Nanobody substitutions at the surface of ribosomal protein eS4

The starting design is a nanobody that rests all three binding loops (CDR1, CDR2 and CDR3) against its target, small ribosomal subunit protein eS4, mixing nonpolar packing with hydrogen bonds and salt bridges. All structures and outcomes here are computed predictions, plausible but untested by experiment.

Target sequence: MSDHLKRITAPRSWNVGRKSHFWATKPAPGPHSLEGSVPLVMVLRDYLQVCDNAREARRVLADGKVQVDQHVVRDPKRSVGLMDVVSLPAAKSNFRCLLDHRGRLHFSEIKATEAKWKLLRVEGKTTVRGGKTQLNLHDGSNLLSEEAVATGDVLQVALPGRKIKKVLKFDKGSPALVTGGAHVGTIAPLKEALVTRSPRPNIVYFTEFETLKQYAFVVGVKKALVAEVAT

Starting nanobody: EVQLLESGGGLVQPGGSLRLSCAASGFDFSGVYMSWVRQAPGKGPEWVSGINLVTEALYYADSVKGRFTISRDNSKNTLYLQMNSLRAEDTAVYYCARERRRGRELYILYRGQGTLVTVSS

A model of the two together, with the target as the first chain:
């Protein structure tokens, strides 16, 4: 009902908030995307446009109104990057940090059920005390593994506890998000990988292009679990 | 499914008061702004009042400042509009809306079916 009403009954005249845009008359600053993450204060002010300035954003954070990966975060300098989940419980709003087709961070709206998990790419493995395997993940976090997991596989973990729900294998046919290069932001199924014994970089192939293996982030088994950001 | 259900409309004499309620359910989408929008018979819609659900900032159209108060009860997921000192020109169907900011603009994501307020002798 409400979704259908939005499209049908939202004529141009329903932009009545334009006359009251005094609370939004300050232009939002452009994105500050640098090397793959931004401070949470910028997420609130510049990306989500919840706050008009840093002071309001710091107040909202100090009041415990913002969660990252289902934990309350009060630190305005907390780094937020790819696959992180930002939640605003007071507004019942949830966002996943993804990449647009220009390689900039983009916060896509997600359902509350989707906000209870995130994807984590395995970047490496470390043997720790007691001979157990620690998985080193793309967001800088680590998990102890009981699963047979290879570098390049992606974990779907429950939030906030980070229990592994599913392993998304780096296999032919798996949908992958391209995280760098000319085709950044694209989600497409993997075709094949070229692995060499030389210092040449590993290449992965998609139907119409190729890229570095490090830029292929698996996002599902057959169907992608996250949506491609619109152009 | 997101639903917004307005209530509290009715017939009231000039100078009287009403309190409108908007029960919200099924919120799975972003949009940190909610508002009241009204439409008088034969007229286009007019934005009345709004709230930022996160910062709790409140906003009013000049035509209602000092007479209307927007408020929210998070525990009941309900938005209110207290309307005092009602005038004949306040006669309209009142809608509760969920809005998203895009740049310097707000646009309606969802609205309810409305509740009729009639102010007449």

Numbering runs sequentially along each chain, without an antibody scheme. Each round makes substitutions in the reference, the best nanobody so far.

1. What comes of changing glycine 31 to asparagine and arginine 101 to lysine? Gly31 in CDR1 grazes target Ala91 and Ser93, while Arg101 in CDR3 forms a salt bridge with target Asp52. The modelled interface deteriorates, and no reliable pose emerges. Lysine keeps the charge, so side-chain shape at either site may matter.

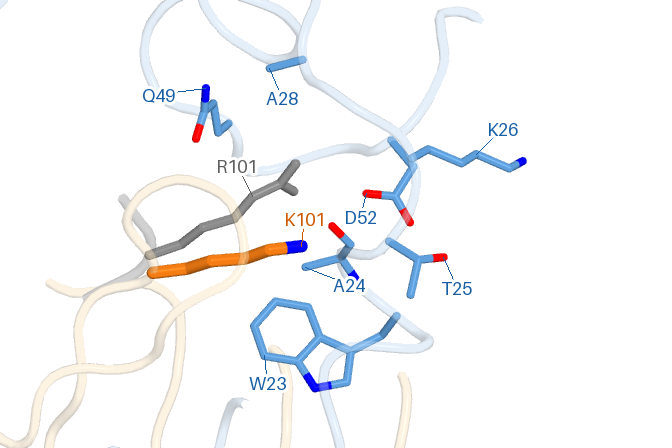
Arginine 101 to lysine near target Gln49 and Asp52, with the old side chain gray, the new one orange and target residues blue. In every panel, a dashed line is a polar contact in that particular model; the discussion ignores those that don't recur across predictions.

2. Neither Ala57 in CDR2 nor Leu106 in CDR3 touches the target steadily, so what follows from alanine 57 to lysine and leucine 106 to phenylalanine? The modelled interface improves, and both are carried forward. Lys57 forms salt bridges with target Asp52 and Glu56, and Phe106 lies against target Ala10 and Trp14. Charge pairing, aromatic packing or both may be responsible.

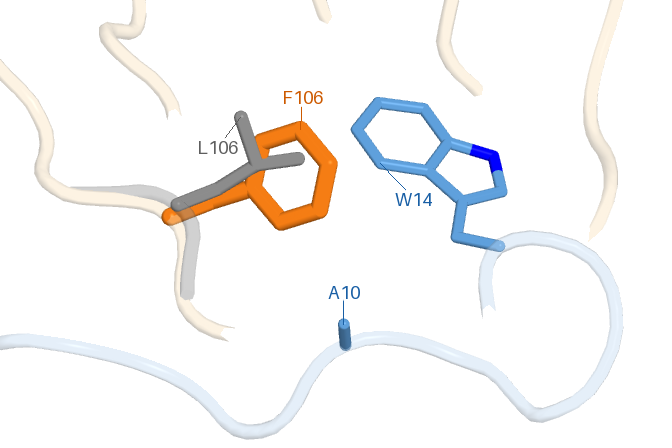
Leucine 106 to phenylalanine, with target Ala10 and Trp14.

3. How about phenylalanine 29 to leucine with tyrosine 33 to histidine? In CDR1, Phe29 brushes target Ala91 and Lys92, while Tyr33 meets target Trp14 and hydrogen-bonds to the Gln49 backbone. The modelled interface deteriorates sharply. With no dependable pose, poorer packing by histidine's smaller ring is only a guess.

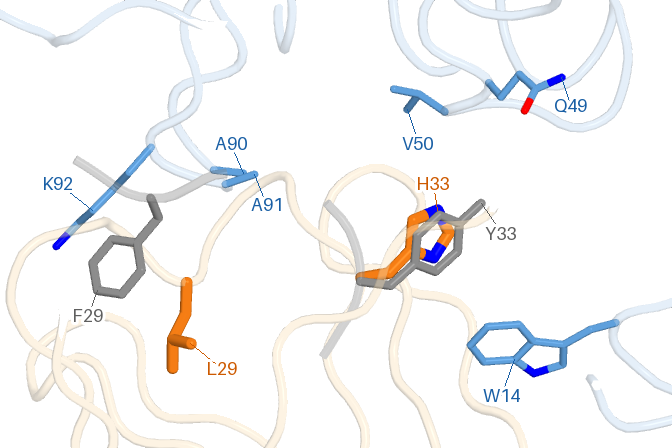
Tyrosine 33 to histidine and phenylalanine 29 to leucine, with target Trp14, Gln49 and Lys92.

4. Binder Asn52 hydrogen-bonds to the target's Val50 backbone, and binder Arg100 pairs with target Glu109. What happens on changing asparagine 52 to phenylalanine and arginine 100 to serine? A large deterioration of the modelled interface follows, without a trustworthy pose. Phenylalanine's side chain cannot make that hydrogen bond and serine has no charge, so either could contribute.

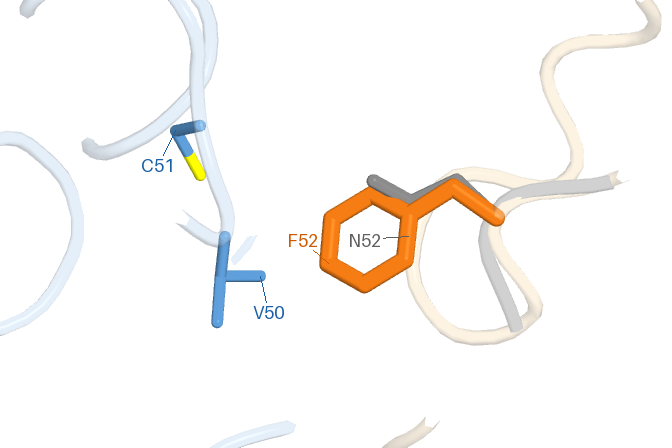
Asparagine 52 to phenylalanine beside target Val50 and Cys51.

5. What if phenylalanine 29 to leucine comes with valine 54 to isoleucine? Phe29 makes only glancing contact, while Val54 in CDR2 sits against target Val50, Val60 and Leu88. The modelled interface holds level, and the reference stays. Leu29 meets target Lys92, and Ile54 adds target Ala90 and Ala91. Leucine seems tolerated, casting suspicion on histidine in round 3.

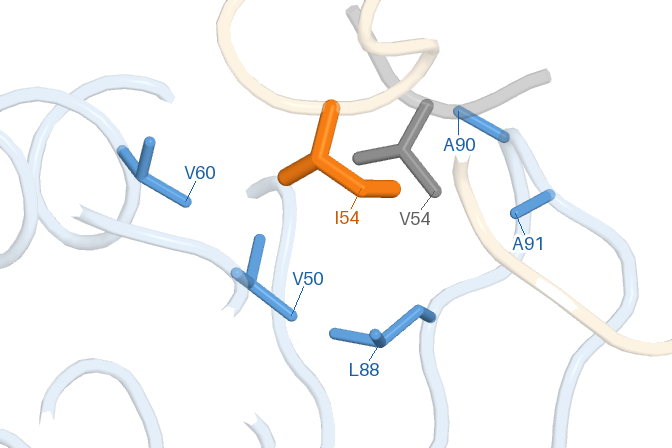
Valine 54 to isoleucine among target Val50, Val60 and Leu88.

6. How do threonine 55 to asparagine and tyrosine 107 to glutamine fare? Thr55 skims the target around Val50 and Val60, and Tyr107 leans on target Arg7. The modelled interface deteriorates greatly. Asn55 has no steady partner, Gln107 only grazes target Asn15, and binder Val54 leaves target Val50 and Leu88. Lost packing in the shifted pose probably contributes.

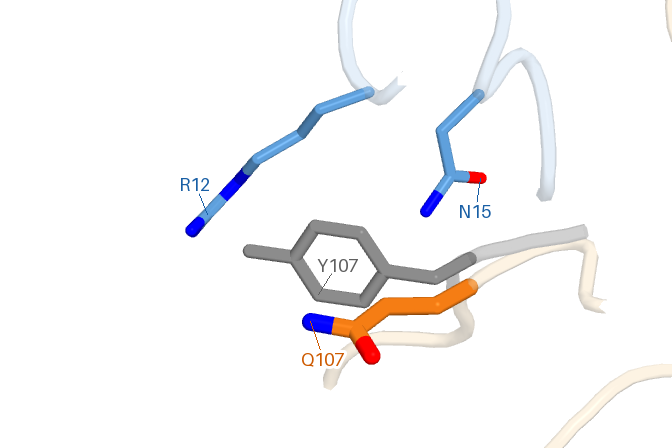
Tyrosine 107 to glutamine, with target Arg12 and Asn15.

7. In CDR3, Glu99 lightly touches target Trp14, and Arg104 brushes target Val16 and Gly17. What do glutamate 99 to aspartate and arginine 104 to tyrosine bring? The modelled interface deteriorates. The pose moves, Asp99 makes no lasting contact, and Tyr104 hydrogen-bonds to the target backbone at Ala10 and Gly17. These contacts leave the decline unexplained.

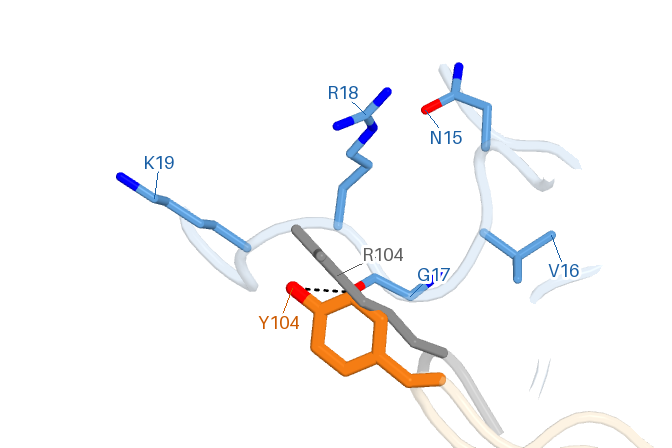
Arginine 104 to tyrosine near target Val16 and Gly17.

8. What about glycine 50 to phenylalanine with arginine 101 to asparagine? Gly50 in CDR2 scarcely reaches target Trp14, whereas Arg101 engages target Val16, Gln49 and Asp52. The modelled interface comes out about even, so neither is kept. Neither new residue contacts the target steadily, but the shifted binder's Asp28 gains a salt bridge to target Lys92, perhaps compensating.

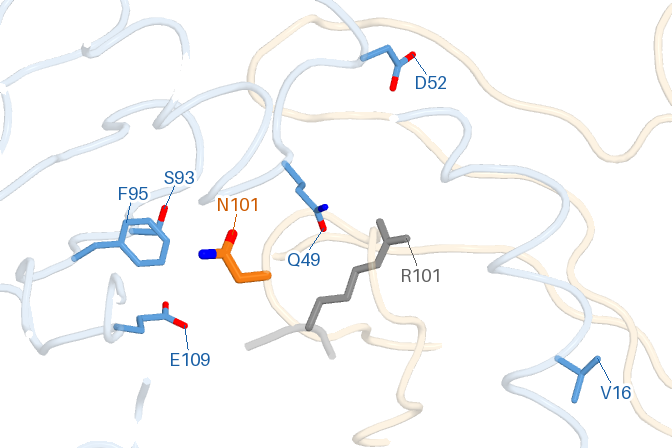
Arginine 101 to asparagine, with target Val16, Gln49 and Asp52.

9. Binder Tyr33 and Arg101 both contact target Gln49, so what results from tyrosine 33 to phenylalanine and arginine 101 to methionine? Here the modelled interface deteriorates. Phe33 still meets target Trp14 and Met101 target Gln49, but the hydrogen bond and salt bridge vanish. Round 8 tolerates both losses, so their cost may depend on compensation elsewhere.

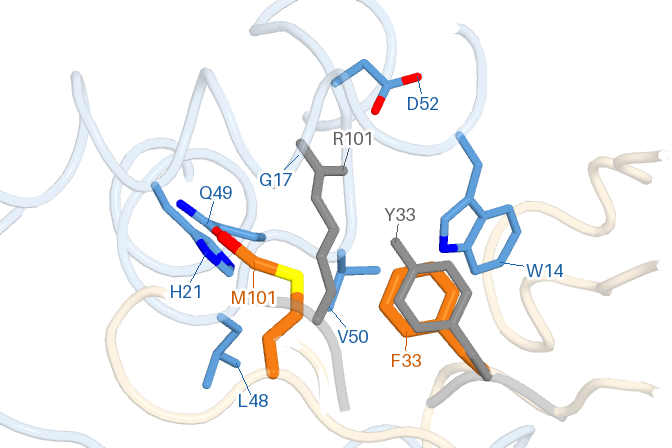
Arginine 101 to methionine and tyrosine 33 to phenylalanine, with target Trp14, Gln49 and Asp52.

10. How does CDR1 take phenylalanine 29 to tyrosine and serine 30 to glycine? Phe29 skims target Ala91 and Lys92, and Ser30 skims target Ser93 and Glu109. The modelled interface improves, making this the reference. Tyr29 lies along target Glu109, Ile110 and Lys111, while the Gly30 backbone hydrogen-bonds to target Ser93 and Glu109. Glycine's flexibility may let the loop settle, although binder Tyr33 loses its hydrogen bond.

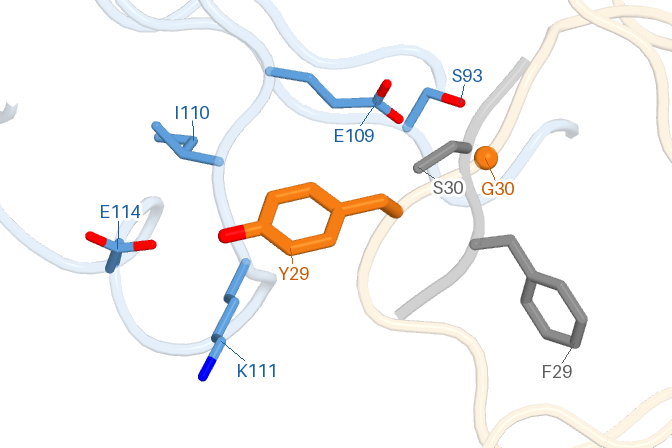
Phenylalanine 29 to tyrosine and serine 30 to glycine, with target Ser93, Glu109 and Ile110.

11. With Gly30 making those backbone bonds and binder Val32 resting on target Val50, what do glycine 30 to asparagine and valine 32 to tyrosine do? The modelled interface deteriorates. Tyr32 reaches target Leu48, Val50, Leu88 and Phe95, but Asn30 lacks the backbone bonds and binder Tyr29 loses packing. Disturbing the loop may outweigh the added contacts.

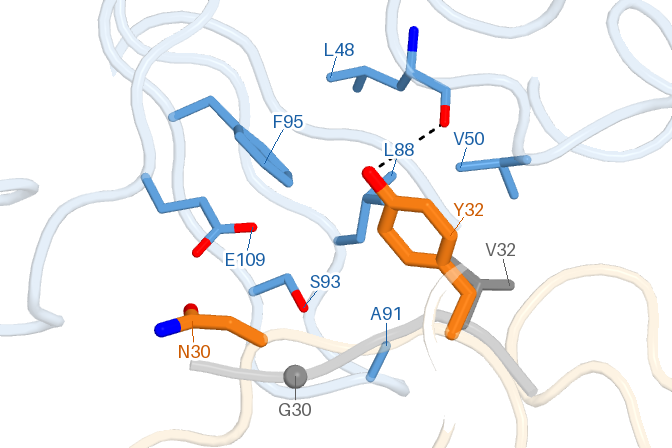
Valine 32 to tyrosine and glycine 30 to asparagine, with target Leu48, Phe95 and Glu109.

12. And tyrosine 29 to phenylalanine with valine 32 to leucine? Tyr29 covers target Glu109 through Lys111, and Val32 touches target Val50. The modelled interface is rated much the same, and the reference stands. Phe29 keeps those partners, suggesting the hydroxyl is dispensable, while Leu32 adds target Leu88 and Phe95 without evident benefit.

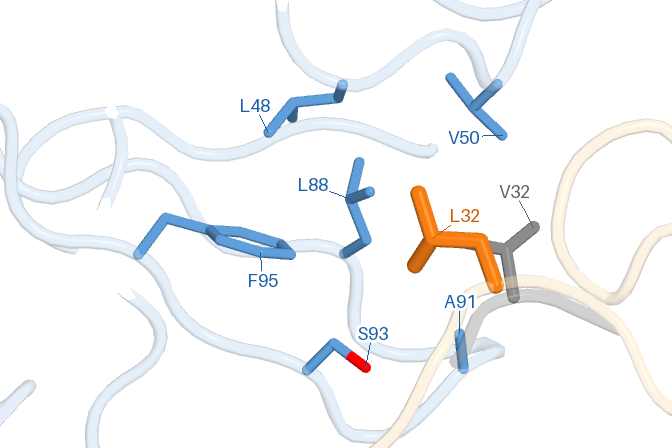
Valine 32 to leucine among target Val50, Leu88 and Phe95.

13. What if tyrosine 29 to phenylalanine accompanies glycine 30 to phenylalanine? Both old residues touch target Glu109, Tyr29 by packing and Gly30 through its backbone. The modelled interface improves, and this variant becomes the reference. Phe30 covers target Glu109 and Ile110, Phe29 moves to target Lys92, and binder Gly31 takes over the backbone bonds. Given round 12, the ring at position 30 is the likelier cause.

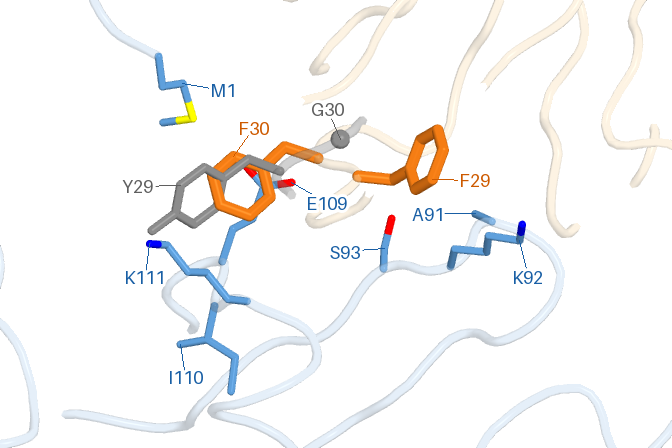
Glycine 30 to phenylalanine and tyrosine 29 to phenylalanine, with target Lys92, Glu109 and Ile110.

14. Binder Gly31 now bonds to target Ser93 and Glu109, and Arg101 pairs with target Asp52. Where do glycine 31 to proline and arginine 101 to methionine lead? The modelled interface deteriorates severely. Both new residues merely graze the target. Proline lacks a backbone NH and methionine a charge, so both may share the blame.

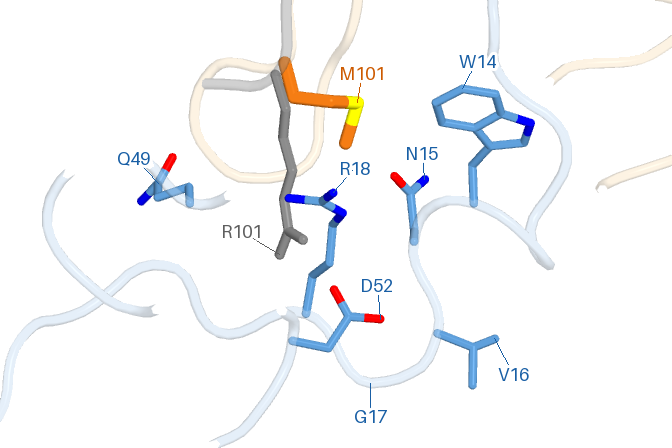
Arginine 101 to methionine near target Arg18, Gln49 and Asp52.

15. What is the effect of valine 32 to proline and arginine 100 to glutamine? Val32 contacts target Val50 and Ala91, and Arg100 pairs with target Glu109. The modelled interface deteriorates. Pro32 retains only Val50, Gln100 finds no steady partner, and binder Phe30 slips off target Glu109 and Ile110. Lost charge and a constrained loop are both plausible causes.

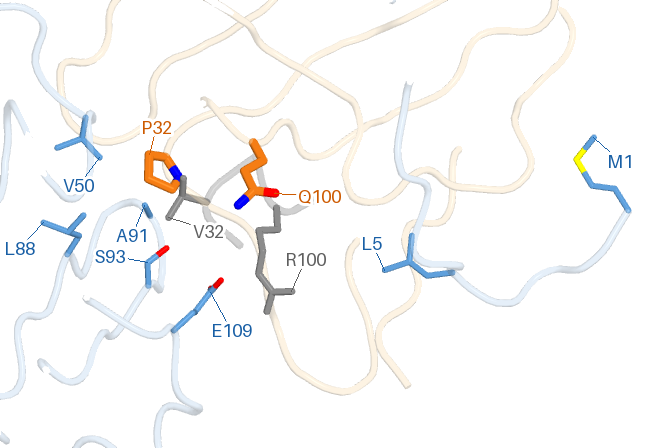
Valine 32 to proline and arginine 100 to glutamine, with target Val50, Ala91 and Glu109.

The best design overall comes from round 13, with a confidently modelled interface predicted to be far better than the starting one. It carries serine 30 to phenylalanine, alanine 57 to lysine and leucine 106 to phenylalanine.

Final nanobody: EVQLLESGGGLVQPGGSLRLSCAASGFDFFGVYMSWVRQAPGKGPEWVSGINLVTEKLYYADSVKGRFTISRDNSKNTLYLQMNSLRAEDTAVYYCARERRRGREFYILYRGQGTLVTVSS

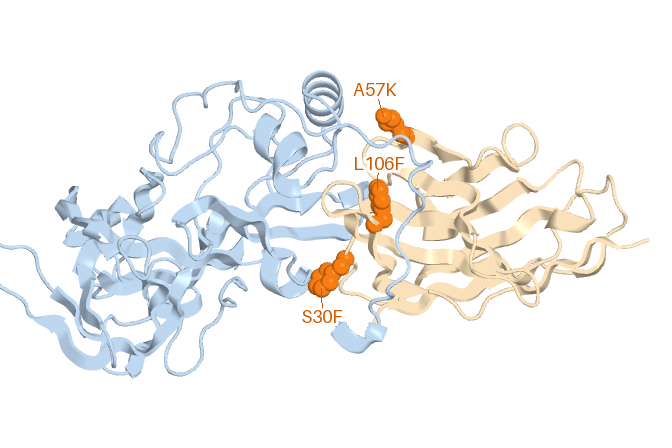
The final complex, with the target pale blue, the binder pale orange and side chains that differ from the start as orange spheres.

The predictions favor positive side chains facing the target's acids: binder Lys57 at target Asp52 and Glu56, Arg100 at target Glu109 and, less strictly, Arg101 at target Asp52. They favor aromatic rings at binder position 30, against target Glu109 and Ile110, and at positions 33 and 106, against target Trp14. Aliphatic side chains at binder positions 32 and 54 suit the patch around target Val50, while binder Gly31 and Asn52 supply hydrogen bonds.

Although paired substitutions blur individual blame, the predictions disfavor proline at binder positions 31 and 32, histidine at 33, a bulky ring at 52, and replacing Thr55 and Tyr107 together. Extra contacts alone do not ensure a better modelled interface.